The target was a DUF2384 domain-containing protein from Alphaproteobacteria, and the sequence used may represent just one of its domains. Its site combined helical faces, neighbouring loops and the C-terminal tail. The binder was an antibody Fv, with a heavy chain (HC) and a light chain (LC). All structures and binding effects described here were predicted, and none were measured.

Target: MPHDPMPEDHASLAEPALRLFFKIATLWSMTEAEQFGALGISSQTTLQHWRTGRMYGFGEDQLQRVSYVLGIYKAINTLLPDPIRADQWIRRPNSAPLFRGRSAIDLIASGSLTDLAAVRHYLDAQLER

Starting binder: VH: QVQLVQSGAEVKKPGASVKVSCKASGYTFDGYAMHWVRQAPGQRPEWMGWIGDDSGLIKYSQKFQDRVNLTRDTSASTVFMELINLRFEDTAIYYCIRLGKDGPWGQGTLVTVSS VL: EIVLTQSPLSLPVTLGQPASISCRSSQDLLDSDGNNYLNWFQQRPGQSPRRLIYKASNRDSGVPDRFSGSGSGTDFTLRISRVEAEDIGVYYCMQSLEFPFTFGQGTRLEIK

This is the structural model for those sequences.
């Protein structure tokens, strides 16, 4: 069978979460390739369907990835309320051990859920409140 | 167990500057923010700012943004707070703090501004 | 910025009796993550402050269970179920919802 639809409780959250993802993608000026990596997909057709609310193939993995991206956005804008500084940070090369000279967007868009989670946890550690 | 050890007391004249160090032990320094707070005699504490790692994560209170500079030396597990153009009202105990789980305060550094 | 108003500002209590300290915020401290970002600190005479409570109701490690925090939104309470001599000091609430982080005026707890 093709990939099953999301369970009903996740489907009620999925479309709003994905709309927010696309808004963030615009704010961060994410390329299509970066959006593929963040969402864990490789199909332009799939991406275009999701932009129009056609959720076929959107599963638990995608919801988790979107949730991390939303959390990263919230965390960085809490830490750096100036939107210009927040956007600059996401693309700034970072020598910290997690990044090893890459930027946050490089990890966010790597295709690895582990990298997404690591960026989220890194920002939580900075946010300490 | 996390510990924050600060540099010793300072006596300064108006117009001078002070640089207070805060050395951390008992955790990975690279992944954690450090906040700075001061407490003038008989007053409530006042938040001055925080510094994350060296990735450009830094924020100052608007009151202090023109006079405070926070830096860190990751190799020494140390954060520095510099306050310039000191005034009499800057007389206070300056603390570095963590706000994570079990968040410690440093022992405090008294800075006295006196002519 | 968020203003925190504590009451009472001075609290004489008898050893072994309960004590309560109130903190009211000018803004809702509940974040979209479901947490209230209100902290309680204790400052014993001549010492640096130490945190007792974070996120309104969670005790830090090593804080005696006679201390408890409660409340949500704009109204918060620190309770001491049985006051001991070592509890003498000033108690501060602090919000960590948004920068700049701000403190209440403090409540001086004394044994009568």
């Amino acid at each position: 069978m093709p990939h099953d639809p999301m369970p009903e409780d996740h489907a009620s959250l999925a479309e709003p979460a994905l709309r927010l993802f696309f808004k963030i993608a615009t704010l961060w000026s994410m390329t299509e390739a970066e959006q593929f990596g963040a969402l864990g997909i490789s199909s332009q057709t799939t991406l275009q369907h999701w932009r129009t609310g056609r959720m076929y193939g959107f599963g638990e993995d995608q919801l988790q990835r979107v949730s991390y991206v939303l959390g990263i956005y919230k965390a960085i804008n809490t830490l750096l309320p100036d939107p210009i500084r927040a956007d600059q940070w996401i693309r700034r090369p970072n020598s910290a051990p997690l990044f090893r000279g890459r930027s946050a967007i490089d990890l966010i868009a790597s295709g690895s859920l582990t990298d997404l989670a690591a960026v989220r946890h890194y920002l939580d550690a900075q946010l300490e409140r | 167990q996390v510990q924050l050890v600060q540099s010793g007391a300072e006596v300064k004249k108006p117009g001078a500057s002070v640089k207070v160090s805060c050395k951390a032990s008992g955790y990975t320094f690279d992944g954690y923010a450090m906040h700075w707070v001061r407490q003038a005699p008989g007053q409530r504490p006042e938040w001055m700012g925080w510094i994350g790692d060296d990735s450009g994560l830094i924020k100052y209170s608007q009151k202090f943004q023109d006079r405070v500079n926070l830096t860190r030396d990751t190799s020494a597990s140390t954060v520095f707070m510099e306050l310039i153009n000191l005034r009499f009202e800057d007389t206070a105990i300056y603390y570095c703090i963590r706000l994570g789980k079990d968040g410690p305060w440093g022992q405090g550094t008294l800075v006295t501004v006196s002519s | 910025e968020i203003v925190l108003t504590q009451s009472p500002l001075s609290l004489p209590v008898t050893l072994g009796q309960p004590a309560s300290i109130s903190c009211r915020s000018s803004q809702d401290l509940l974040d979209s993550d479901g947490n209230n970002y209100l902290n309680w600190f204790q400052q014993r005479p001549g010492q640096s402050p130490r945190r007792l409570i974070y996120k309104a109701s969670n005790r830090d490690s090593g804080v005696p269970d006679r201390f408890s925090g409660s409340g949500s939104g704009t109204d918060f309470t620190l309770r001491i179920s049985r006051v001991e001599a070592e509890d003498i000091g000033v108690y501060y609430c602090m919000q960590s919802l948004e920068f700049p982080f701000t403190f209440g005026q403090g409540t001086r707890l004394e044994i009568k």

Numbering runs sequentially along each chain, and residues without an HC or LC label belong to the target. Each mutant was built on, and compared with, the best design up to that point, called the working design.

## Mutant 1: HC Y32I

HC Y32, in CDR-H1, only grazed E128. Replacing it with isoleucine was predicted to render the binder neither more nor less potent. The new side chain made no lasting target contact, and in this pose there was apparently little to lose.

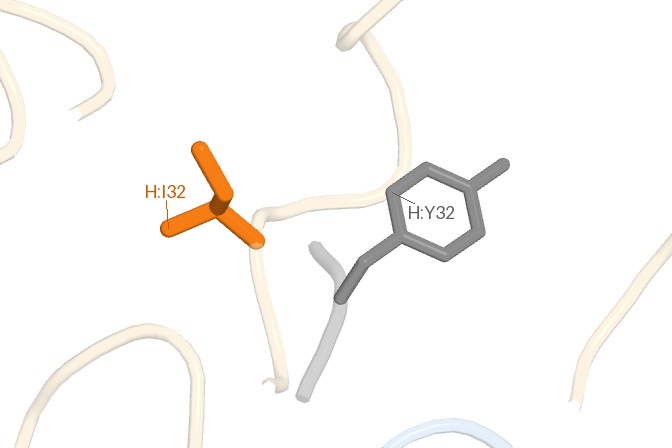
HC Y32I, with the old binder overlaid on the new pose, has no target residue near enough to draw; close-ups show old side chains in gray, new ones in orange and target residues in blue. Each close-up shows one of several predicted models, with close polar atoms joined by dashes; some don't hold up in repeat predictions, and the text doesn't count them.

## Mutant 2: LC Y37D

LC Y37, in CDR-L1, rested against the terminal R129. The binder carrying LC Y37D fell far short of the working design in predicted binding. No reliable pose emerged. Aspartate can pair with arginine, but it probably could not replace the broad surface of the ring.

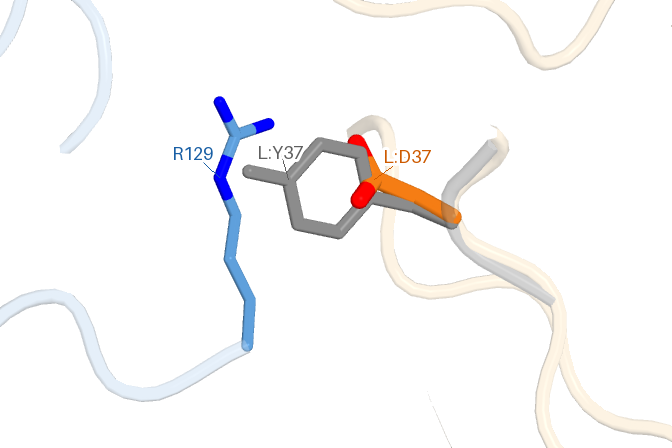
LC Y37D is overlaid on the earlier pose beside R129.

## Mutant 3: HC L57K

HC L57, in CDR-H2, nestled against L80, W89 and Q126. In silico, lysine here lowered affinity. The complex could not be modelled with confidence, plausibly because a charge had been placed in a largely hydrophobic patch.

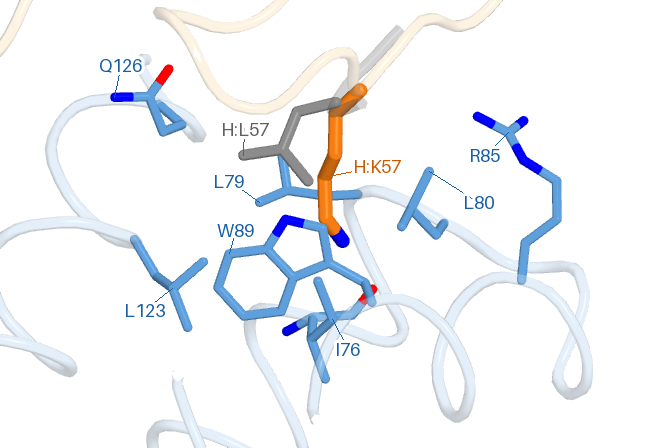
HC L57K is overlaid on the earlier pose near L79, L80, W89 and Q126.

## Mutant 4: HC W50I

HC W50, in CDR-H2, lay against L79. The mutation to isoleucine left predicted affinity about as it was. HC I50 merely brushed Q126 and L127, while HC L57 picked up L79 and HC S55 met W89. These neighbours may have compensated for the missing ring.

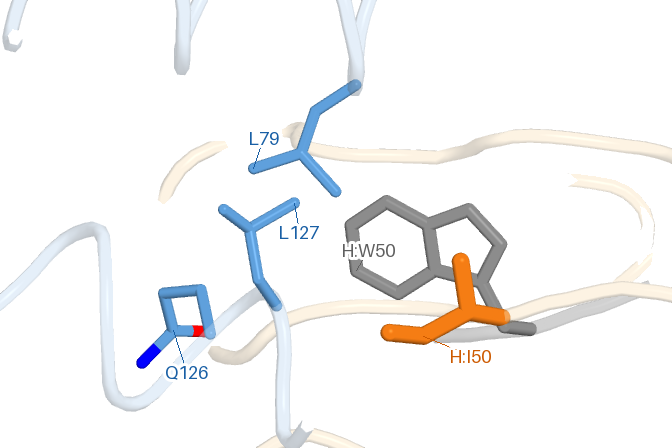
HC W50I is shown with L79, Q126 and L127.

## Mutant 5: LC L97R

LC L97, in CDR-L3, hydrogen-bonded to R129 through its backbone. Arginine here made the binder no more or less potent in the model. The bond survived, although two positive charges now sat close together. A backbone contact depends little on the side chain, which likely explained the tolerance.

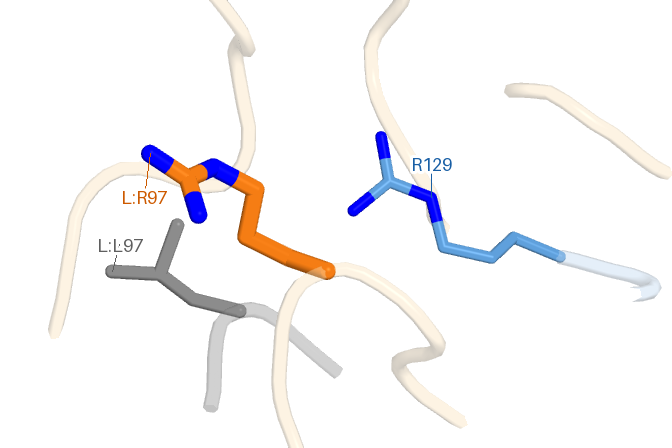
LC L97R is shown beside R129.

## Mutant 6: HC L57E

Glutamate replaced the HC leucine that contacted L80, W89 and Q126. This mutant was predicted to underperform the working design by a wide margin. It had no dependable pose. With both charges faring poorly, the patch appeared to favor a nonpolar partner.

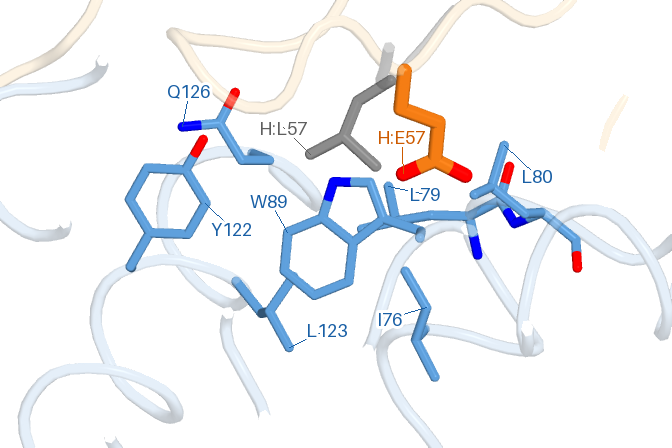
HC L57E is overlaid on the earlier pose near L79, L80, W89 and Q126.

## Mutant 7: LC Y37T

Threonine replaced the LC tyrosine lying against R129. Computed affinity dropped sharply, and the binder could not be placed reliably. Threonine retained a hydroxyl but, like aspartate, lacked the ring, suggesting that the arginine needed a large, flat surface to lean on.

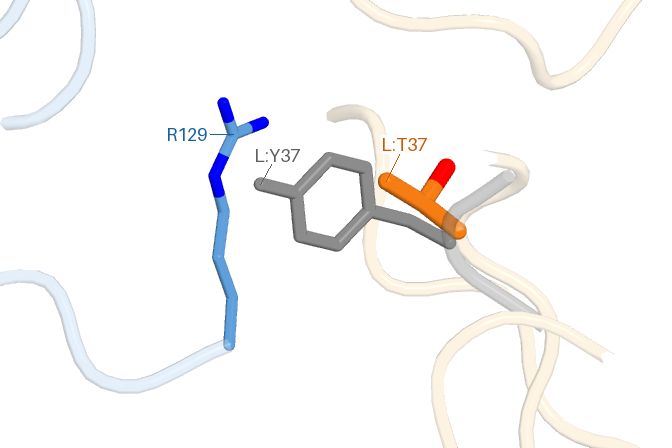
LC Y37T is overlaid on the earlier pose beside R129.

## Mutant 8: HC D53V

HC D53, in CDR-H2, touched and hydrogen-bonded to Y122, and its backbone bonded to Q126. Valine weakened predicted affinity. The pose was uncertain, but valine cannot make side-chain hydrogen bonds, and its branching may also have strained the loop.

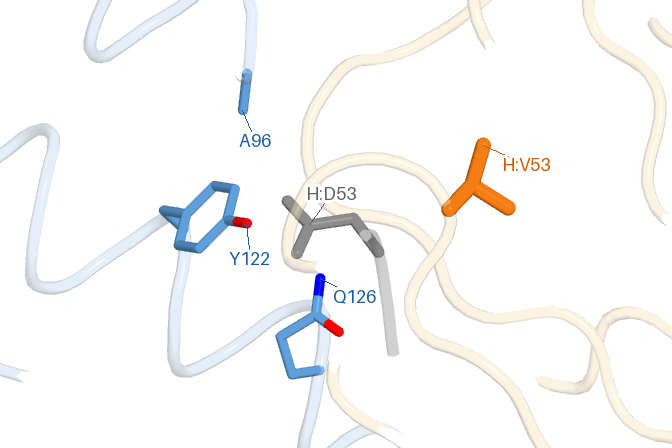
HC D53V is shown with A96, Y122 and Q126.

## Mutant 9: LC S96R

LC S96, in CDR-L3, sat against R129 and hydrogen-bonded to its backbone. Arginine was predicted to make the binder less potent. No trustworthy pose was found. Unlike LC position 97, this position used its side chain, so a bulky cation probably crowded and repelled R129.

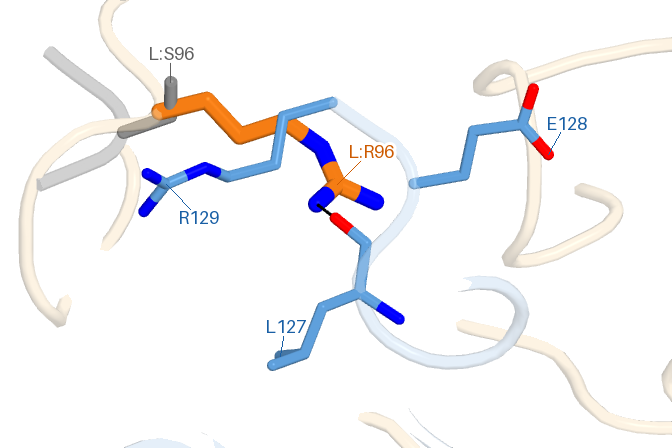
LC S96R is shown with L127, E128 and R129.

## Mutant 10: HC G56K

HC G56, in CDR-H2, made only glancing contact with L80 and R92. The lysine mutant outperformed the working design in predicted binding and took its place. HC K56 lay along R92 and made a backbone hydrogen bond to R85, while HC Y32 gained contact with A125. The added packing presumably outweighed having like charges nearby.

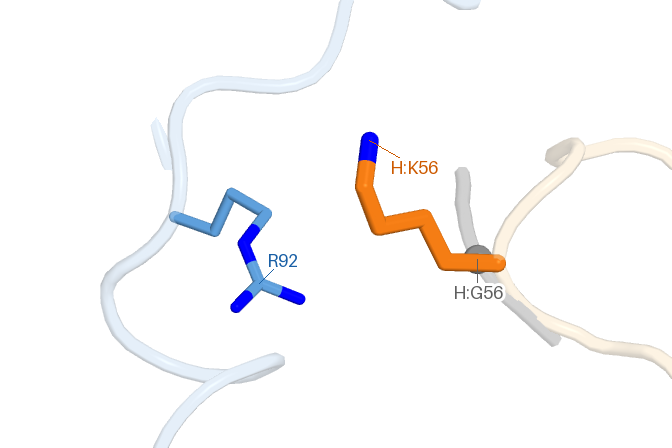
HC G56K is shown beside R92.

## Mutant 11: HC D54G

In the working design, HC D54 of CDR-H2 hydrogen-bonded to W89 and N94. In silico, glycine raised affinity, and the mutation was kept.

HC G54 itself hardly reached N94 and Y122, but its neighbours rearranged. HC D53 traded its side-chain bond and packing with Y122 for a backbone bond, the HC S55 backbone bonded to W89, and HC L57 gained Y122. HC W50 lost a bond to the Q126 backbone. Glycine's flexibility may have let the loop settle more comfortably.

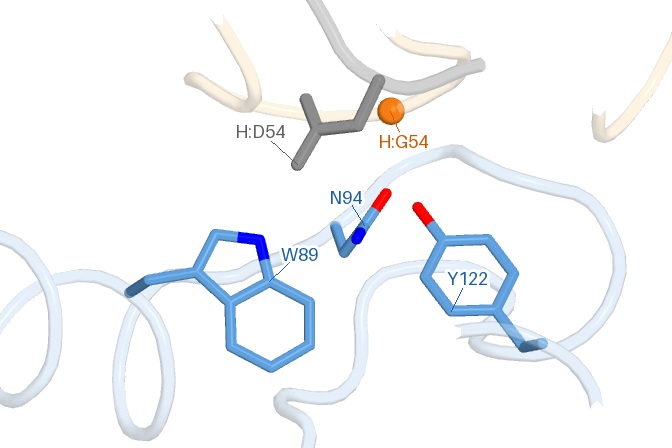
HC D54G is shown with W89, N94 and Y122.

## Mutant 12: HC Y32R

HC Y32 now rested on both A125 and E128. Arginine here weakened predicted affinity. It formed a salt bridge with E128 but did not retain A125. HC D53 regained packing on Y122, while backbone bonds from HC S55 to W89 and HC G100 to E128 disappeared, as did the contact of LC F99 with L79. The new charge pair apparently did not repay these losses.

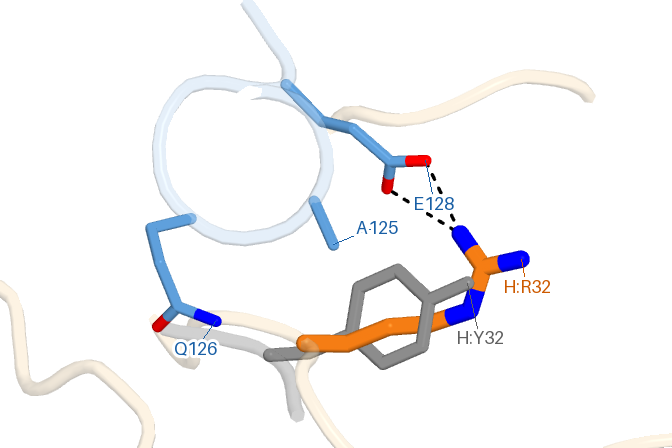
HC Y32R is shown with A125, Q126 and E128.

## Mutant 13: HC Y32I

Isoleucine was tried again, this time replacing a tyrosine in contact with A125 and E128. It was predicted to render the binder far less potent, and no credible pose remained. The ring had probably become important once the CDR-H2 mutations brought it against the target. A mutation tolerated in one background could thus be costly in another.

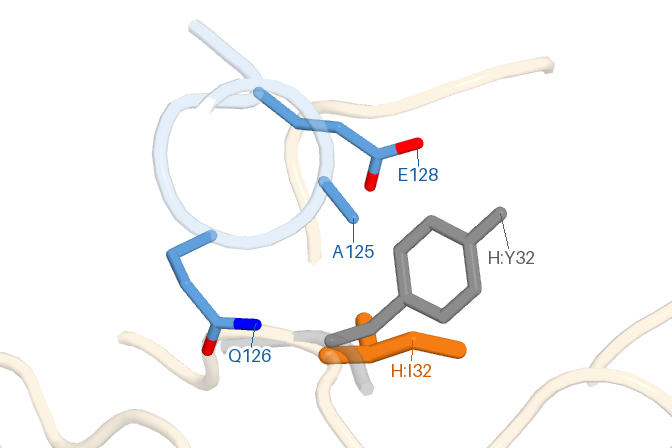
HC Y32I is overlaid on the earlier pose near A125, Q126 and E128.

## Mutant 14: HC K56Y

HC K56 lay along R92, with its backbone bonded to R85. The tyrosine mutant surpassed the working design in modelled binding and was carried forward. Both contacts persisted, and the HC S55 backbone bond to W89 was lost, so the contacts alone did not explain the gain. Tyrosine may have supplied lysine's packing without its repulsion from the arginines.

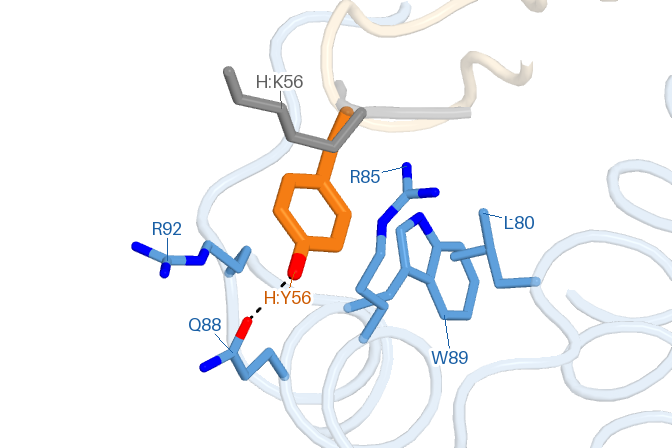
HC K56Y is shown with L80, R85, W89 and R92.

## Mutant 15: HC K59S

HC K59, in CDR-H2, just skimmed P81. Serine increased computed affinity, and this mutant became the working design. HC S59 hydrogen-bonded to the L79 backbone, although HC L57 lost contact with L80. A short hydroxyl side chain seemed to fit better than a long cation with no partner.

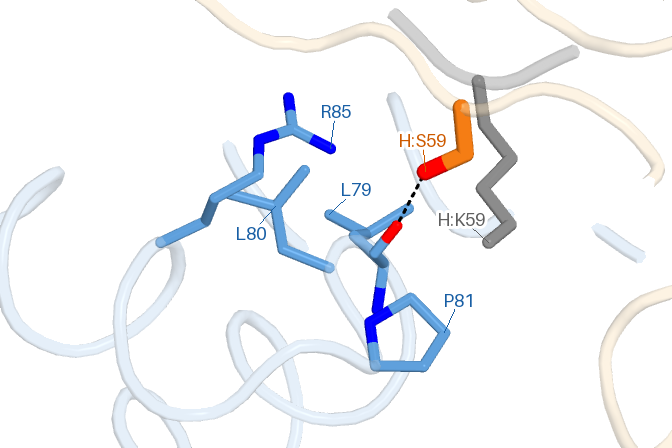
HC K59S is shown with L79, L80, P81 and R85.

## Mutant 16: HC G100N

HC G100, in CDR-H3, lightly touched E128 and R129. Asparagine left predicted affinity essentially unchanged and was not adopted. It pressed against E128, but HC R98 lost its salt bridge there, and HC Y32 lost A125 and E128. The contacts did not readily explain why these losses cost so little.

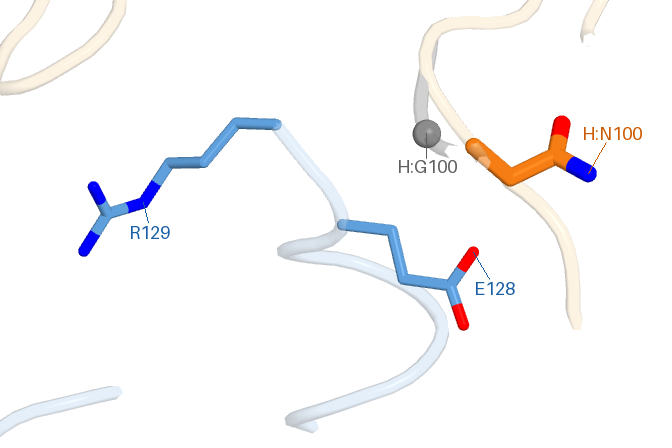
HC G100N is shown with E128 and R129.

## Mutant 17: HC G52F

HC G52, in CDR-H2, had only marginal contact with Q126. Phenylalanine was predicted to make the binder much less potent. The ring reached Y122 and Q126, HC Y56 and HC L57 gained L80, and HC A33 exchanged packing on Q126 for a backbone bond. However, HC D53 lost its backbone bonds to Y122 and Q126, suggesting that the bulk had displaced the loop.

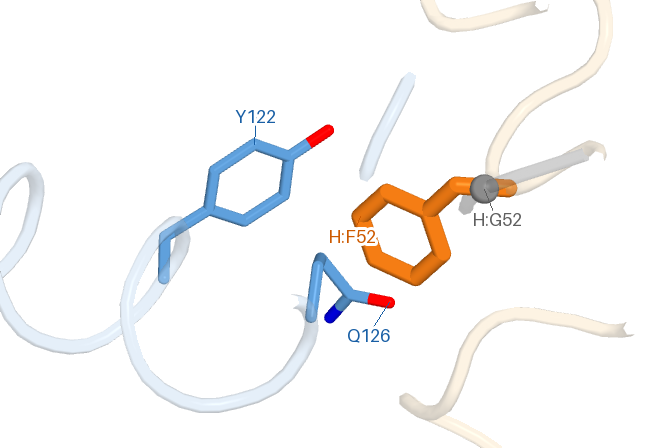
HC G52F is shown with Y122 and Q126.

## What the target wanted

The best design was mutant 15, which carried HC D54G, G56Y and K59S. Its interface was modelled with confidence, and its predicted binding was far better than that of the starting binder.

Final binder: VH: QVQLVQSGAEVKKPGASVKVSCKASGYTFDGYAMHWVRQAPGQRPEWMGWIGDGSYLISYSQKFQDRVNLTRDTSASTVFMELINLRFEDTAIYYCIRLGKDGPWGQGTLVTVSS VL: EIVLTQSPLSLPVTLGQPASISCRSSQDLLDSDGNNYLNWFQQRPGQSPRRLIYKASNRDSGVPDRFSGSGSGTDFTLRISRVEAEDIGVYYCMQSLEFPFTFGQGTRLEIK

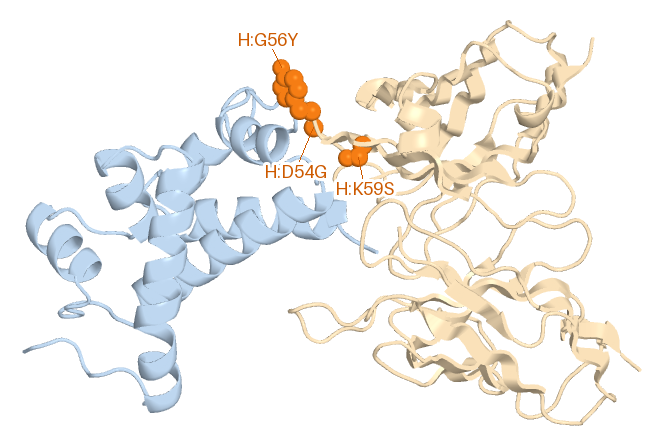
The final complex shows the target in pale blue, the binder in pale orange and the side chains that differ from the start as orange spheres.

The predictions favored a close fit around R129: an aromatic ring at LC 37 and a small polar residue at LC 96, with more freedom at LC 97. Salt bridges from LC D31 to K74 and R129, and from HC R98 to E128, were present in both the starting and final designs, though neither residue was mutated.

All the predicted gains came from CDR-H2. The models favored glycine at HC 52 and 54, aspartate at HC 53 near Y122 and Q126, and tyrosine at HC 56 against R92. They also favored a hydrophobic residue at HC 57 against W89, Y122 and Q126, and serine at HC 59 to meet the L79 backbone. Once that loop had been remodelled, tyrosine was preferred at HC 32, while HC 50 and 100 each tolerated the one substitution tried.

The predictions argued against charge at HC 57, bulk at HC 52, valine at HC 53, arginine at LC 96, and removing the ring at LC 37 or, in the remodelled binder, at HC 32.